The target is lachrymatory-factor synthase.

Target sequence: MATQQLESKWEGKFIANLKHPKAEQVWPLLEDFCNFHHWLPNIDACHQMNSDNKDEIIRYCASSTKPPSSSDDGEAIVKWCHEKLLTVDKIERCLSYEVLDNNIGIKSYVSTLKVLSSDGNDESRCQIEWLFVADPIDGLTLELFSGYVDSSHKAWLKILRKL

Starting binder sequence: NIRYSGTGKVPSAKLSASEKDDDDVTIEVEISLRSEDGDQEKAIKEIEEVLEALKKKPNVSIEEFEYDFPFKLKN

Backbone model:
Amino acid sequence: MATQQLESKWEGKFIANLKHPKAEQVWPLLEDFCNFHHWLPNIDACHQMNSDNKDEIIRYCASSTKPPSSSDDGEAIVKWCHEKLLTVDKIERCLSYEVLDNNIGIKSYVSTLKVLSSDGNDESRCQIEWLFVADPIDGLTLELFSGYVDSSHKAWLKILRKL
Amino acid sequence: NIRYSGTGKVPSAKLSASEKDDDDVTIEVEISLRSEDGDQEKAIKEIEEVLEALKKKPNVSIEEFEYDFPFKLKN
């Protein structure tokens, strides 16, 4: 049980090639770390958290779902996380963040987002890369977790493709 | 395409796939794991579950499937 000192790592890389928006239209939405709810309709709350360290940027993100089995006054199920911005490179259009406290079951998760311009030989105008490195989550398989990440990013793409 | 490598001490597996989500969006996906506990069979099983889930989707093409084991393939 506690005999294992080493743990597996789950990694994923998702690259979306978008035909219509330019990188300069996409990057500002991703860079605005604490305001994702302004463009992404399935996030109920997103705001900067108070921090003793003025240079630290941590966002609170939450989405809620009401169980269908109860009356109008049924309790909502809220999934939330605290996410700390690690790096921002405005020239390379790249940022990274890590998940801290959460009620999702995540132990260690770091994500990197990058937006690239496509050159004139490609039918795409921009490319978005999402990478993650995570510890396995108790109760989830890699298949289920990667599927959740994929679905989340597709929800982003539904909006970003229309810019 | 199946590739084998015996260069690392930690078993790992990688799966690459592509998906055409719509006329104006294509998605390339790479999922991998690295088994720090050295359990090759578990690593293979976990990535194969991802492969089977992707194969059920009609708009997904599997591009590459690769293992890196700590020992070399014998003749």
């Amino acid at each position: 049980m506690a005999t294992q000192q080493l743990e597996s790592k789950w990694e994923g890389k998702f690259i979306a090639n978008l035909k219509h928006p330019k990188a300069e239209q996409v990057w500002p939405l991703l860079e605005d770390f604490c305001n994702f709810h302004h463009w992404l309709p399935n996030i109920d709350a997103c705001h900067q958290m108070n921090s003793d360290n003025k240079d630290e940027i941590i966002r609170y993100c939450a989405s809620s779902t009401k169980p269908p089995s109860s009356s109008d006054d049924g309790e909502a199920i809220v999934k939330w996380c605290h996410e700390k911005l690690l790096t921002v490179d405005k020239i390379e259009r790249c940022l990274s963040y890590e998940v801290l406290d959460n009620n999702i079951g995540i132990k260690s998760y770091v994500s990197t987002l990058k937006v690239l311009s496509s050159d004139g030989n490609d039918e795409s105008r921009c490319q978005i890369e999402w990478l993650f490195v995570a510890d396995p989550i108790d109760g989830l398989t890699l298949e289920l977790f990667s599927g959740y990440v994929d679905s989340s990013h597709k929800a982003w793409l539904k909006i970003l493709r229309k810019l | 395409n199946i590739r084998y490598s015996g260069t690392g001490k930690v078993p790992s597996a990688k799966l690459s796939a592509s998906e055409k989500d719509d006329d104006d969006v294509t998605i390339e996906v790479e999922i991998s794991l690295r088994s720090e506990d050295g359990d090759q069979e578990k690593a293979i099983k976990e990535i194969e579950e991802v492969l089977e889930a992707l194969k059920k989707k009609p708009n997904v093409s599997i591009e590459e499937f690769e293992y890196d084991f700590p020992f070399k393939l014998k003749n």

Every structure and binding outcome described here is a computer prediction, and none has been measured in the laboratory.

What happens when the binder takes the mutation E36R? Its Glu36 lies in a loop, resting against the target's Leu6 and Glu7. The candidate scores below the starting design, which remains the template, the best design so far and the basis for the next mutation. The arginine only grazes target Glu7 and Ser8, and contacts with target Leu142 and Arg161 are lost elsewhere, so reversing this charge may disturb how the whole binder sits.

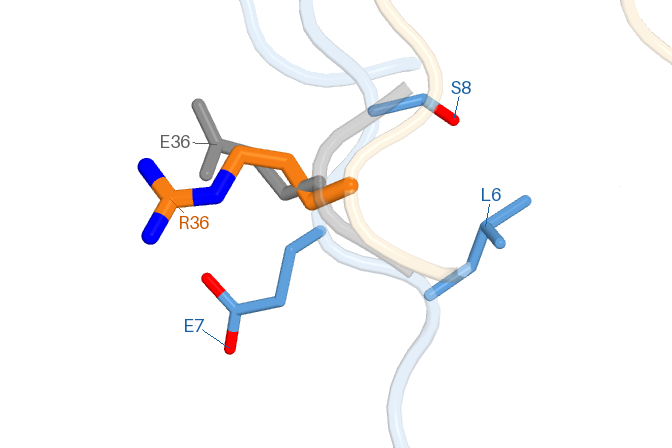
E36R is shown near target Leu6, Glu7 and Ser8, with the old side chain gray, the new one orange and target residues blue. Only one of the repeated predictions is pictured each time, with dashes for its possible hydrogen bonds; some don't hold up in repeat predictions, and the text doesn't count them.

How does I27M fare in the binder's third strand? The original isoleucine leans on Lys154 and Leu157 of a target helix. The prediction is about level, and the template is kept. Methionine holds both contacts and also reaches target Phe14 and Ala16. The cost of ordering a more flexible side chain may offset that extra reach.

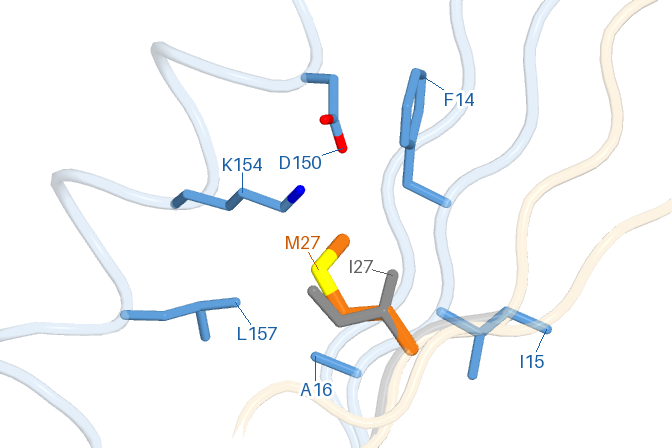
I27M appears among target residues including Phe14, Ala16, Lys154 and Leu157.

What does V50I do in the binder's first helix? Val50 there sits against the target's Leu142 and Glu143. The mutation is predicted to diminish binding and is dropped. Isoleucine touches the same residues, so the contacts offer no explanation, though its extra methyl group could be awkward in a snug space.

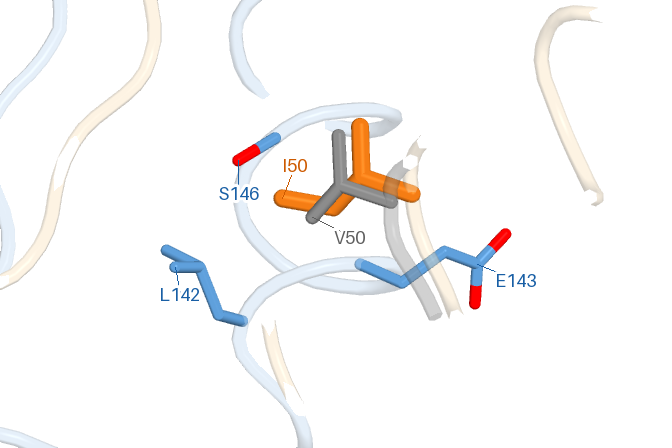
V50I is drawn beside target Leu142, Glu143 and Ser146.

What follows from the polar substitution L33Q? Binder Leu33, in the third strand, makes a hydrophobic contact with target Leu142. This candidate roughly ties with the template and is set aside. Glutamine still meets target Leu142, lies against Trp10 and forms a hydrogen bond to Ser8. These additions may only repay the cost of taking a polar amide out of water.

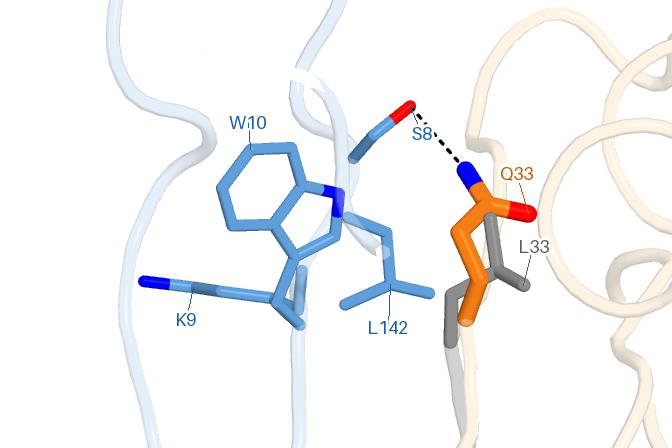
L33Q is shown with target Ser8, Lys9, Trp10 and Leu142.

How do L15V and L33I perform together? Binder Leu15, in the second strand, has no lasting contact with the target, while Leu33 touches target Leu142. The pair comes out far ahead in the prediction and becomes the template. Binder Ile33 settles against target Ser8 and Trp10, and Val15 still has no steady partner. Nearby, binder Arg34 gains packing with target Glu11, while binder Glu36 loses it with target Glu7. Both new residues branch at the beta carbon, a shape that suits strands, so they may steady the binder's sheet. Neither can be credited alone.

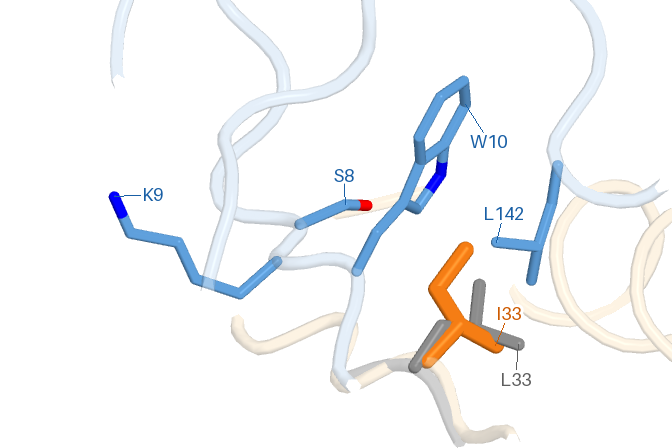
L33I is shown with target Ser8, Lys9, Trp10 and Leu142.

What comes of pairing E30Q with R34K in the third strand? Binder Glu30 and Arg34 make backbone hydrogen bonds to target Lys13 and Lys9 respectively, and the arginine also forms a salt bridge with target Glu11. Predicted binding hardly moves, so neither mutation is kept. The backbone bonds survive, lysine preserves the salt bridge, and glutamine rests against target Lys13. These conservative swaps probably leave the essential interactions intact.

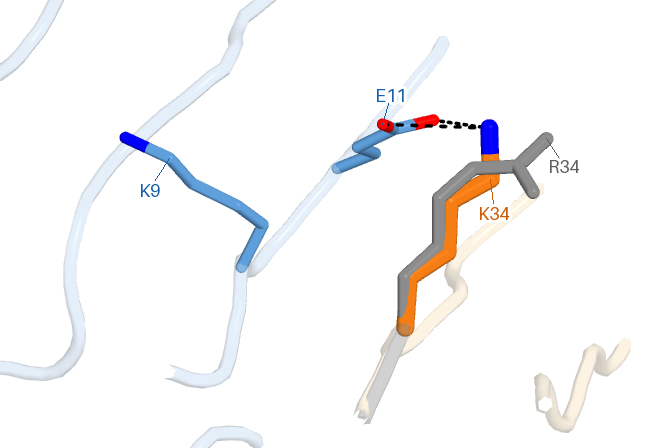
R34K appears next to target Lys9 and Glu11.

Where does a candidate with D22T and E46M land? Binder Asp22, in the second strand, forms a salt bridge with target Arg161. Glu46, in the binder's helix, hydrogen-bonds to target Trp10 and touches Leu142. The candidate comes out behind in the prediction, and the template stands. Threonine scarcely reaches target Arg161, and methionine only brushes target Trp10 and Leu142. Neither can reproduce a carboxylate's interactions, which plausibly explains the decline, although their shares cannot be separated.

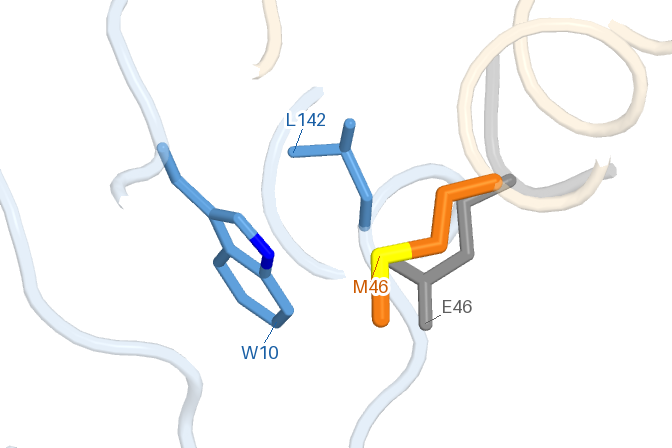
E46M is drawn with target Trp10 and Leu142.

What is the effect of F69L? Phe69 belongs to the binder's fourth strand and makes no sustained contact with the target. This candidate scores above the template and replaces it. Leucine has no steady target contact either, and binder Arg34 loses its packing against target Glu11, so the interface does not account for the gain. An effect on the binder's own fold is possible.

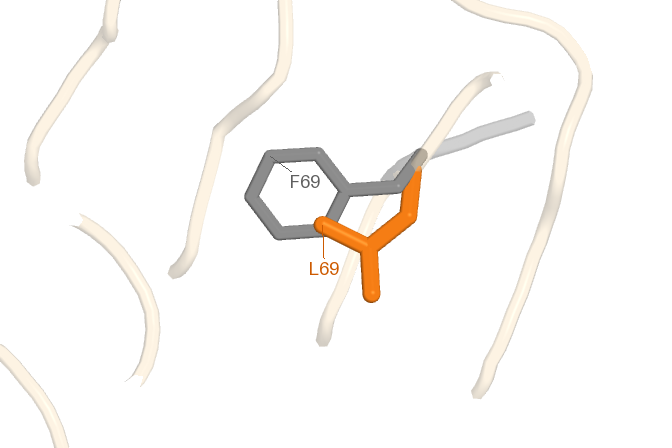
F69L is shown with no target residue close enough to be drawn.

How does the prediction respond to A53R? Ala53, in the binder's helix, lies against target Glu143. The result is essentially unchanged, and alanine stays. Arginine keeps the contact and adds a salt bridge to that glutamate. Such a pair may bring little net benefit when both charges could otherwise be satisfied by water.

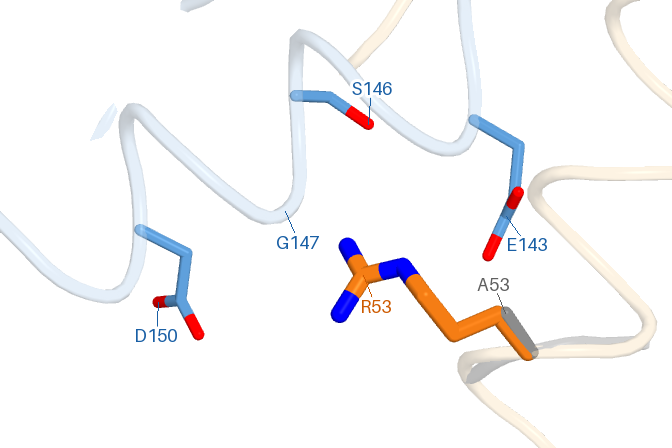
A53R appears with target Glu143, Ser146, Gly147 and Asp150.

What happens when D24G removes a loop side chain? Binder Asp24 makes a backbone hydrogen bond to target Lys19, nestles against Lys19 and His20, and forms a salt bridge with Arg161. The candidate scores about even with the template and is not adopted. Glycine has only a glancing contact with target Lys19. Binder Asp22 also lets go of target Arg161, but binder Asp21 and Asp23 pair with it instead, suggesting that neighboring acids can cover for one another.

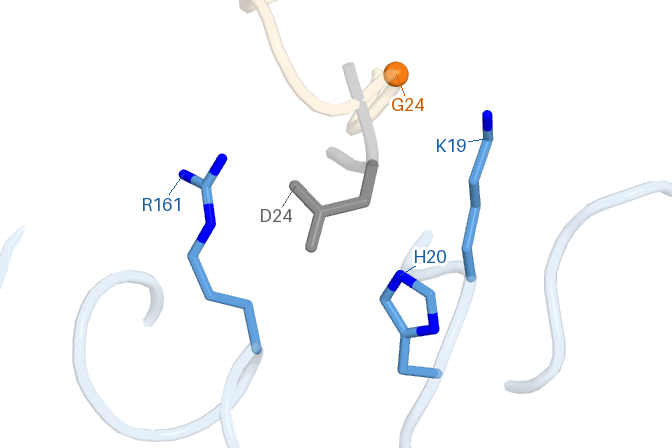
D24G is shown near target Lys19, His20 and Arg161.

How does I27M behave on the present template? Binder Ile27 still rests on target Lys154 and Leu157. The prediction again shows no real difference, and isoleucine is retained. Methionine keeps those partners and adds target Ala16. This site seems to accept either hydrophobic side chain without rewarding greater length.

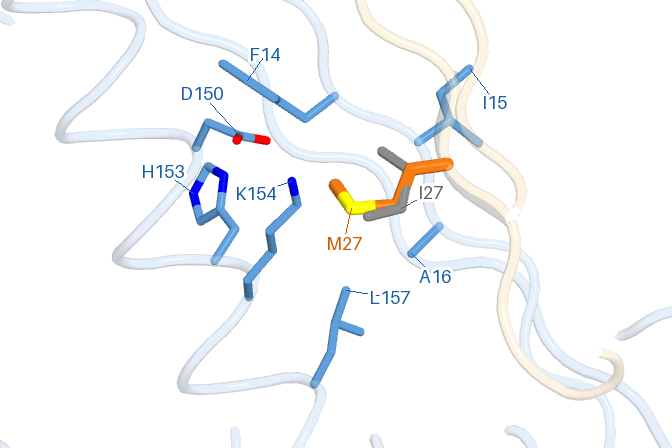
I27M is drawn among target residues including Ala16, His153, Lys154 and Leu157.

What does a positive charge do when introduced by V50R? Binder Val50 contacts both Leu142 and Glu143 on the target helix. The mutation is predicted to diminish binding sharply and is discarded. Arginine forms a salt bridge with target Glu143 and touches Ser146, but gives up Leu142. Binder Glu46 also loses its hydrogen bond to that leucine's backbone. Taken with V50I, this suggests a site suited to a compact nonpolar residue, where a charge pair cannot make up for poor fit.

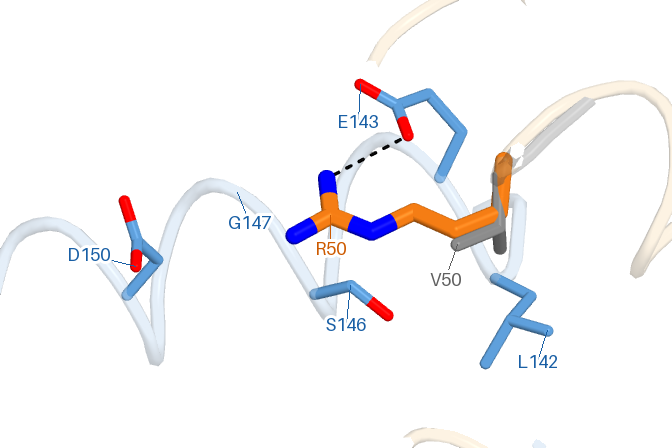
V50R appears beside target residues including Leu142, Glu143 and Ser146.

What results from replacing two acids with amides, D21N and D37Q? Binder Asp21, in the second strand, just skims target Lys154, and binder Asp37, in a loop, lightly touches target Leu6, Glu7 and Ser8. The candidate scores below the template, which is kept. Asparagine remains marginal at target Lys154, while glutamine has no consistent target contact. Losing the loop's light touch or the negative charges could matter, but such faint contacts do not settle the cause.

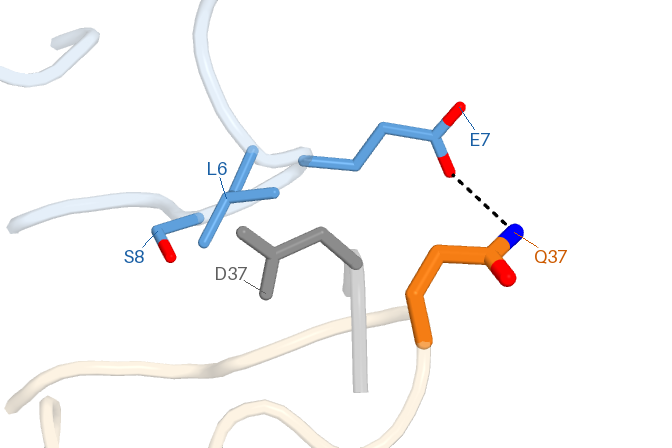
D37Q is shown with target Leu6, Glu7 and Ser8.

How does the nonpolar substitution D21L compare? In the template, binder Asp21 hardly reaches target Lys154. The mutation is predicted to boost binding and is carried forward. Leucine now packs against that lysine, probably using the hydrocarbon stretch of its side chain. Binder Asp24 and Glu28 gain hydrogen bonds to target His20 and Asn17 respectively, and binder Ile27 reaches target Ala16, although binder Asp22 loses packing with target Arg161. The leucine may help seat this end of the sheet.

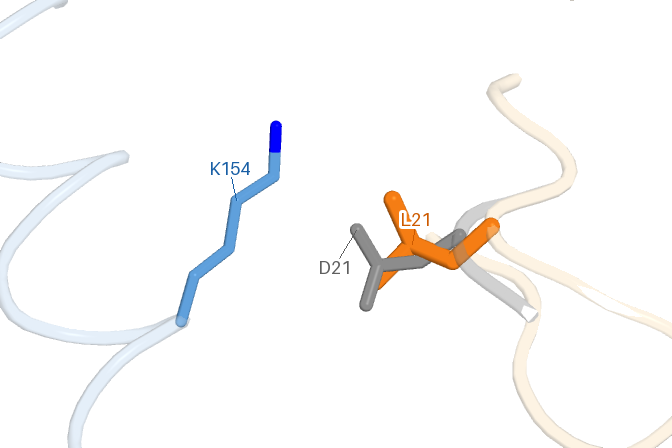
D21L is drawn next to target Lys154.

What do T26D and V50I do in combination? Binder Thr26, in the third strand, pairs backbones with target Asn17 and makes a further hydrogen bond to it, while binder Val50 meets target Leu142 and Glu143. In the prediction the pair comes out behind, leaving the template as it is. Aspartate retains only the backbone bond, and isoleucine keeps valine's partners. Binder Ile27 and Ile33 lose touch with target Ala16 and Leu142 respectively. Since V50I is unfavorable alone on an earlier template, T26D need not be responsible.

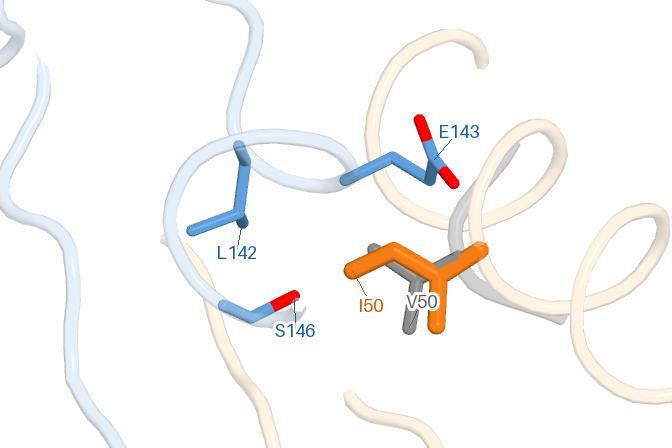
V50I is shown against target Leu142, Glu143 and Ser146.

Where do D24S and S35R leave the design? Binder Asp24 bonds with target Lys19, His20 and Arg161, whereas binder Ser35, in the third strand, only grazes target Glu7 and Ser8. The candidate is on a par with the template and is not taken forward. Serine keeps just the backbone bond to target Lys19, and arginine brushes target Ser8 and Pro136. Binder Glu36 gains contacts with target Ser8, perhaps balancing packing lost by binder Val25, Ile27 and Ile33.

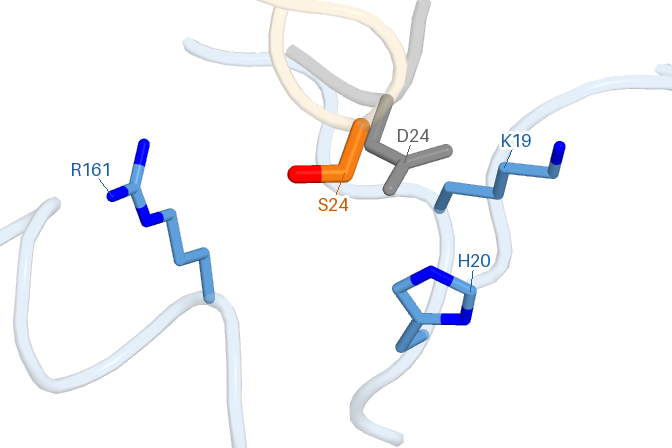
D24S appears with target Lys19, His20 and Arg161.

What happens with S18I and D37N? Binder Ser18, in the second strand, has no regular target partner, and binder Asp37 now lies against target Leu6. Predicted binding stays much the same, and so the template is unchanged. Isoleucine finds no steady partner, and asparagine preserves the loop contact, which apparently does not require a charge. Elsewhere, binder Ile27 gains target Phe14 as binder Ile33 loses target Leu142.

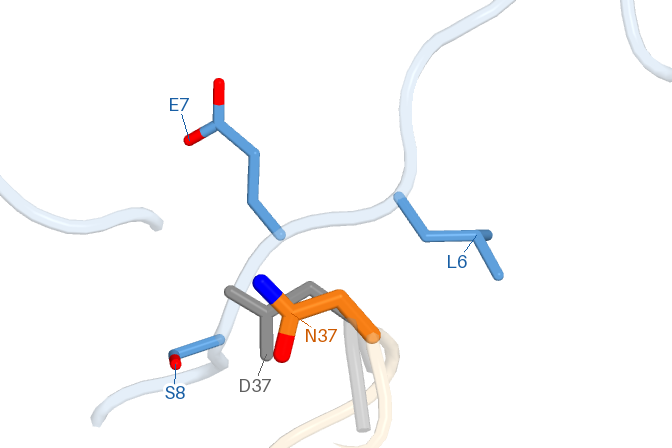
D37N is drawn near target Leu6, Glu7 and Ser8.

How does an aromatic ring fare in the binder's helix with E46F? Binder Glu46 rests against target Leu142 and hydrogen-bonds to its backbone. This candidate scores far below the template and is dropped. Phenylalanine contacts target Trp10, Thr141 and Leu142 but cannot make the hydrogen bond, and binder Ile33 parts from target Leu142. The site probably favors a hydrogen-bond acceptor over hydrophobic bulk, a reading that also fits the candidate containing E46M.

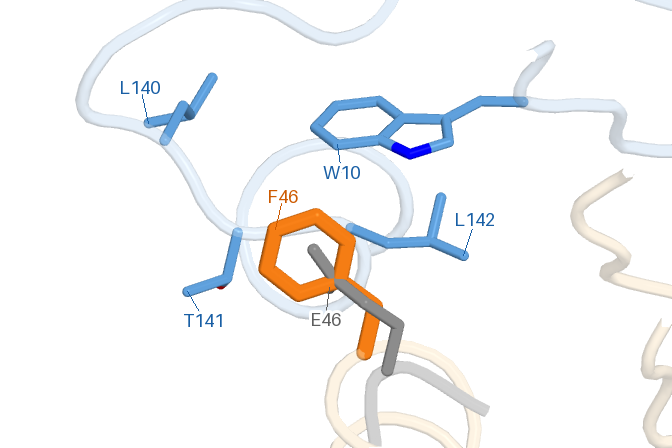
E46F is shown among target Trp10, Leu140, Thr141 and Leu142.

The best design overall carries L15V, D21L, L33I and F69L. It comes out far ahead of the starting binder in the prediction, and its interface is modelled with confidence.

Final binder sequence: NIRYSGTGKVPSAKVSASEKLDDDVTIEVEISIRSEDGDQEKAIKEIEEVLEALKKKPNVSIEEFEYDLPFKLKN

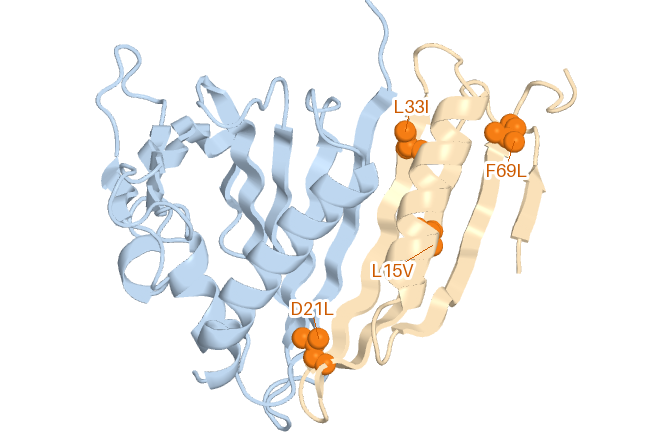
The whole final complex is shown with the target pale blue, the binder pale orange and side chains that differ from the start as orange spheres.

The predictions favor a binder whose third strand, from Thr26 to Arg34, pairs backbones with the target strand running from Lys9 to Asn17. Hydrophobic side chains at binder positions 25, 27, 29 and 31 cover target Leu18, Leu157, Phe14 and Leu142. Beta-branched residues at binder positions 15 and 33 are favored as a pair. So is leucine at binder position 21, against target Lys154, and at position 69, away from the interface.

Around target Leu142, the predictions prefer a hydrogen-bonding glutamate at binder position 46 and a compact valine at position 50. Hydrophobic replacements at the former and larger side chains at the latter are best avoided, as is arginine at binder position 36. An acidic residue near target Arg161, such as binder Asp22, appears worth keeping, although binder Asp24 is replaceable. Extra reach at binder position 27 or an added salt bridge from position 53 brings no clear gain in predicted binding.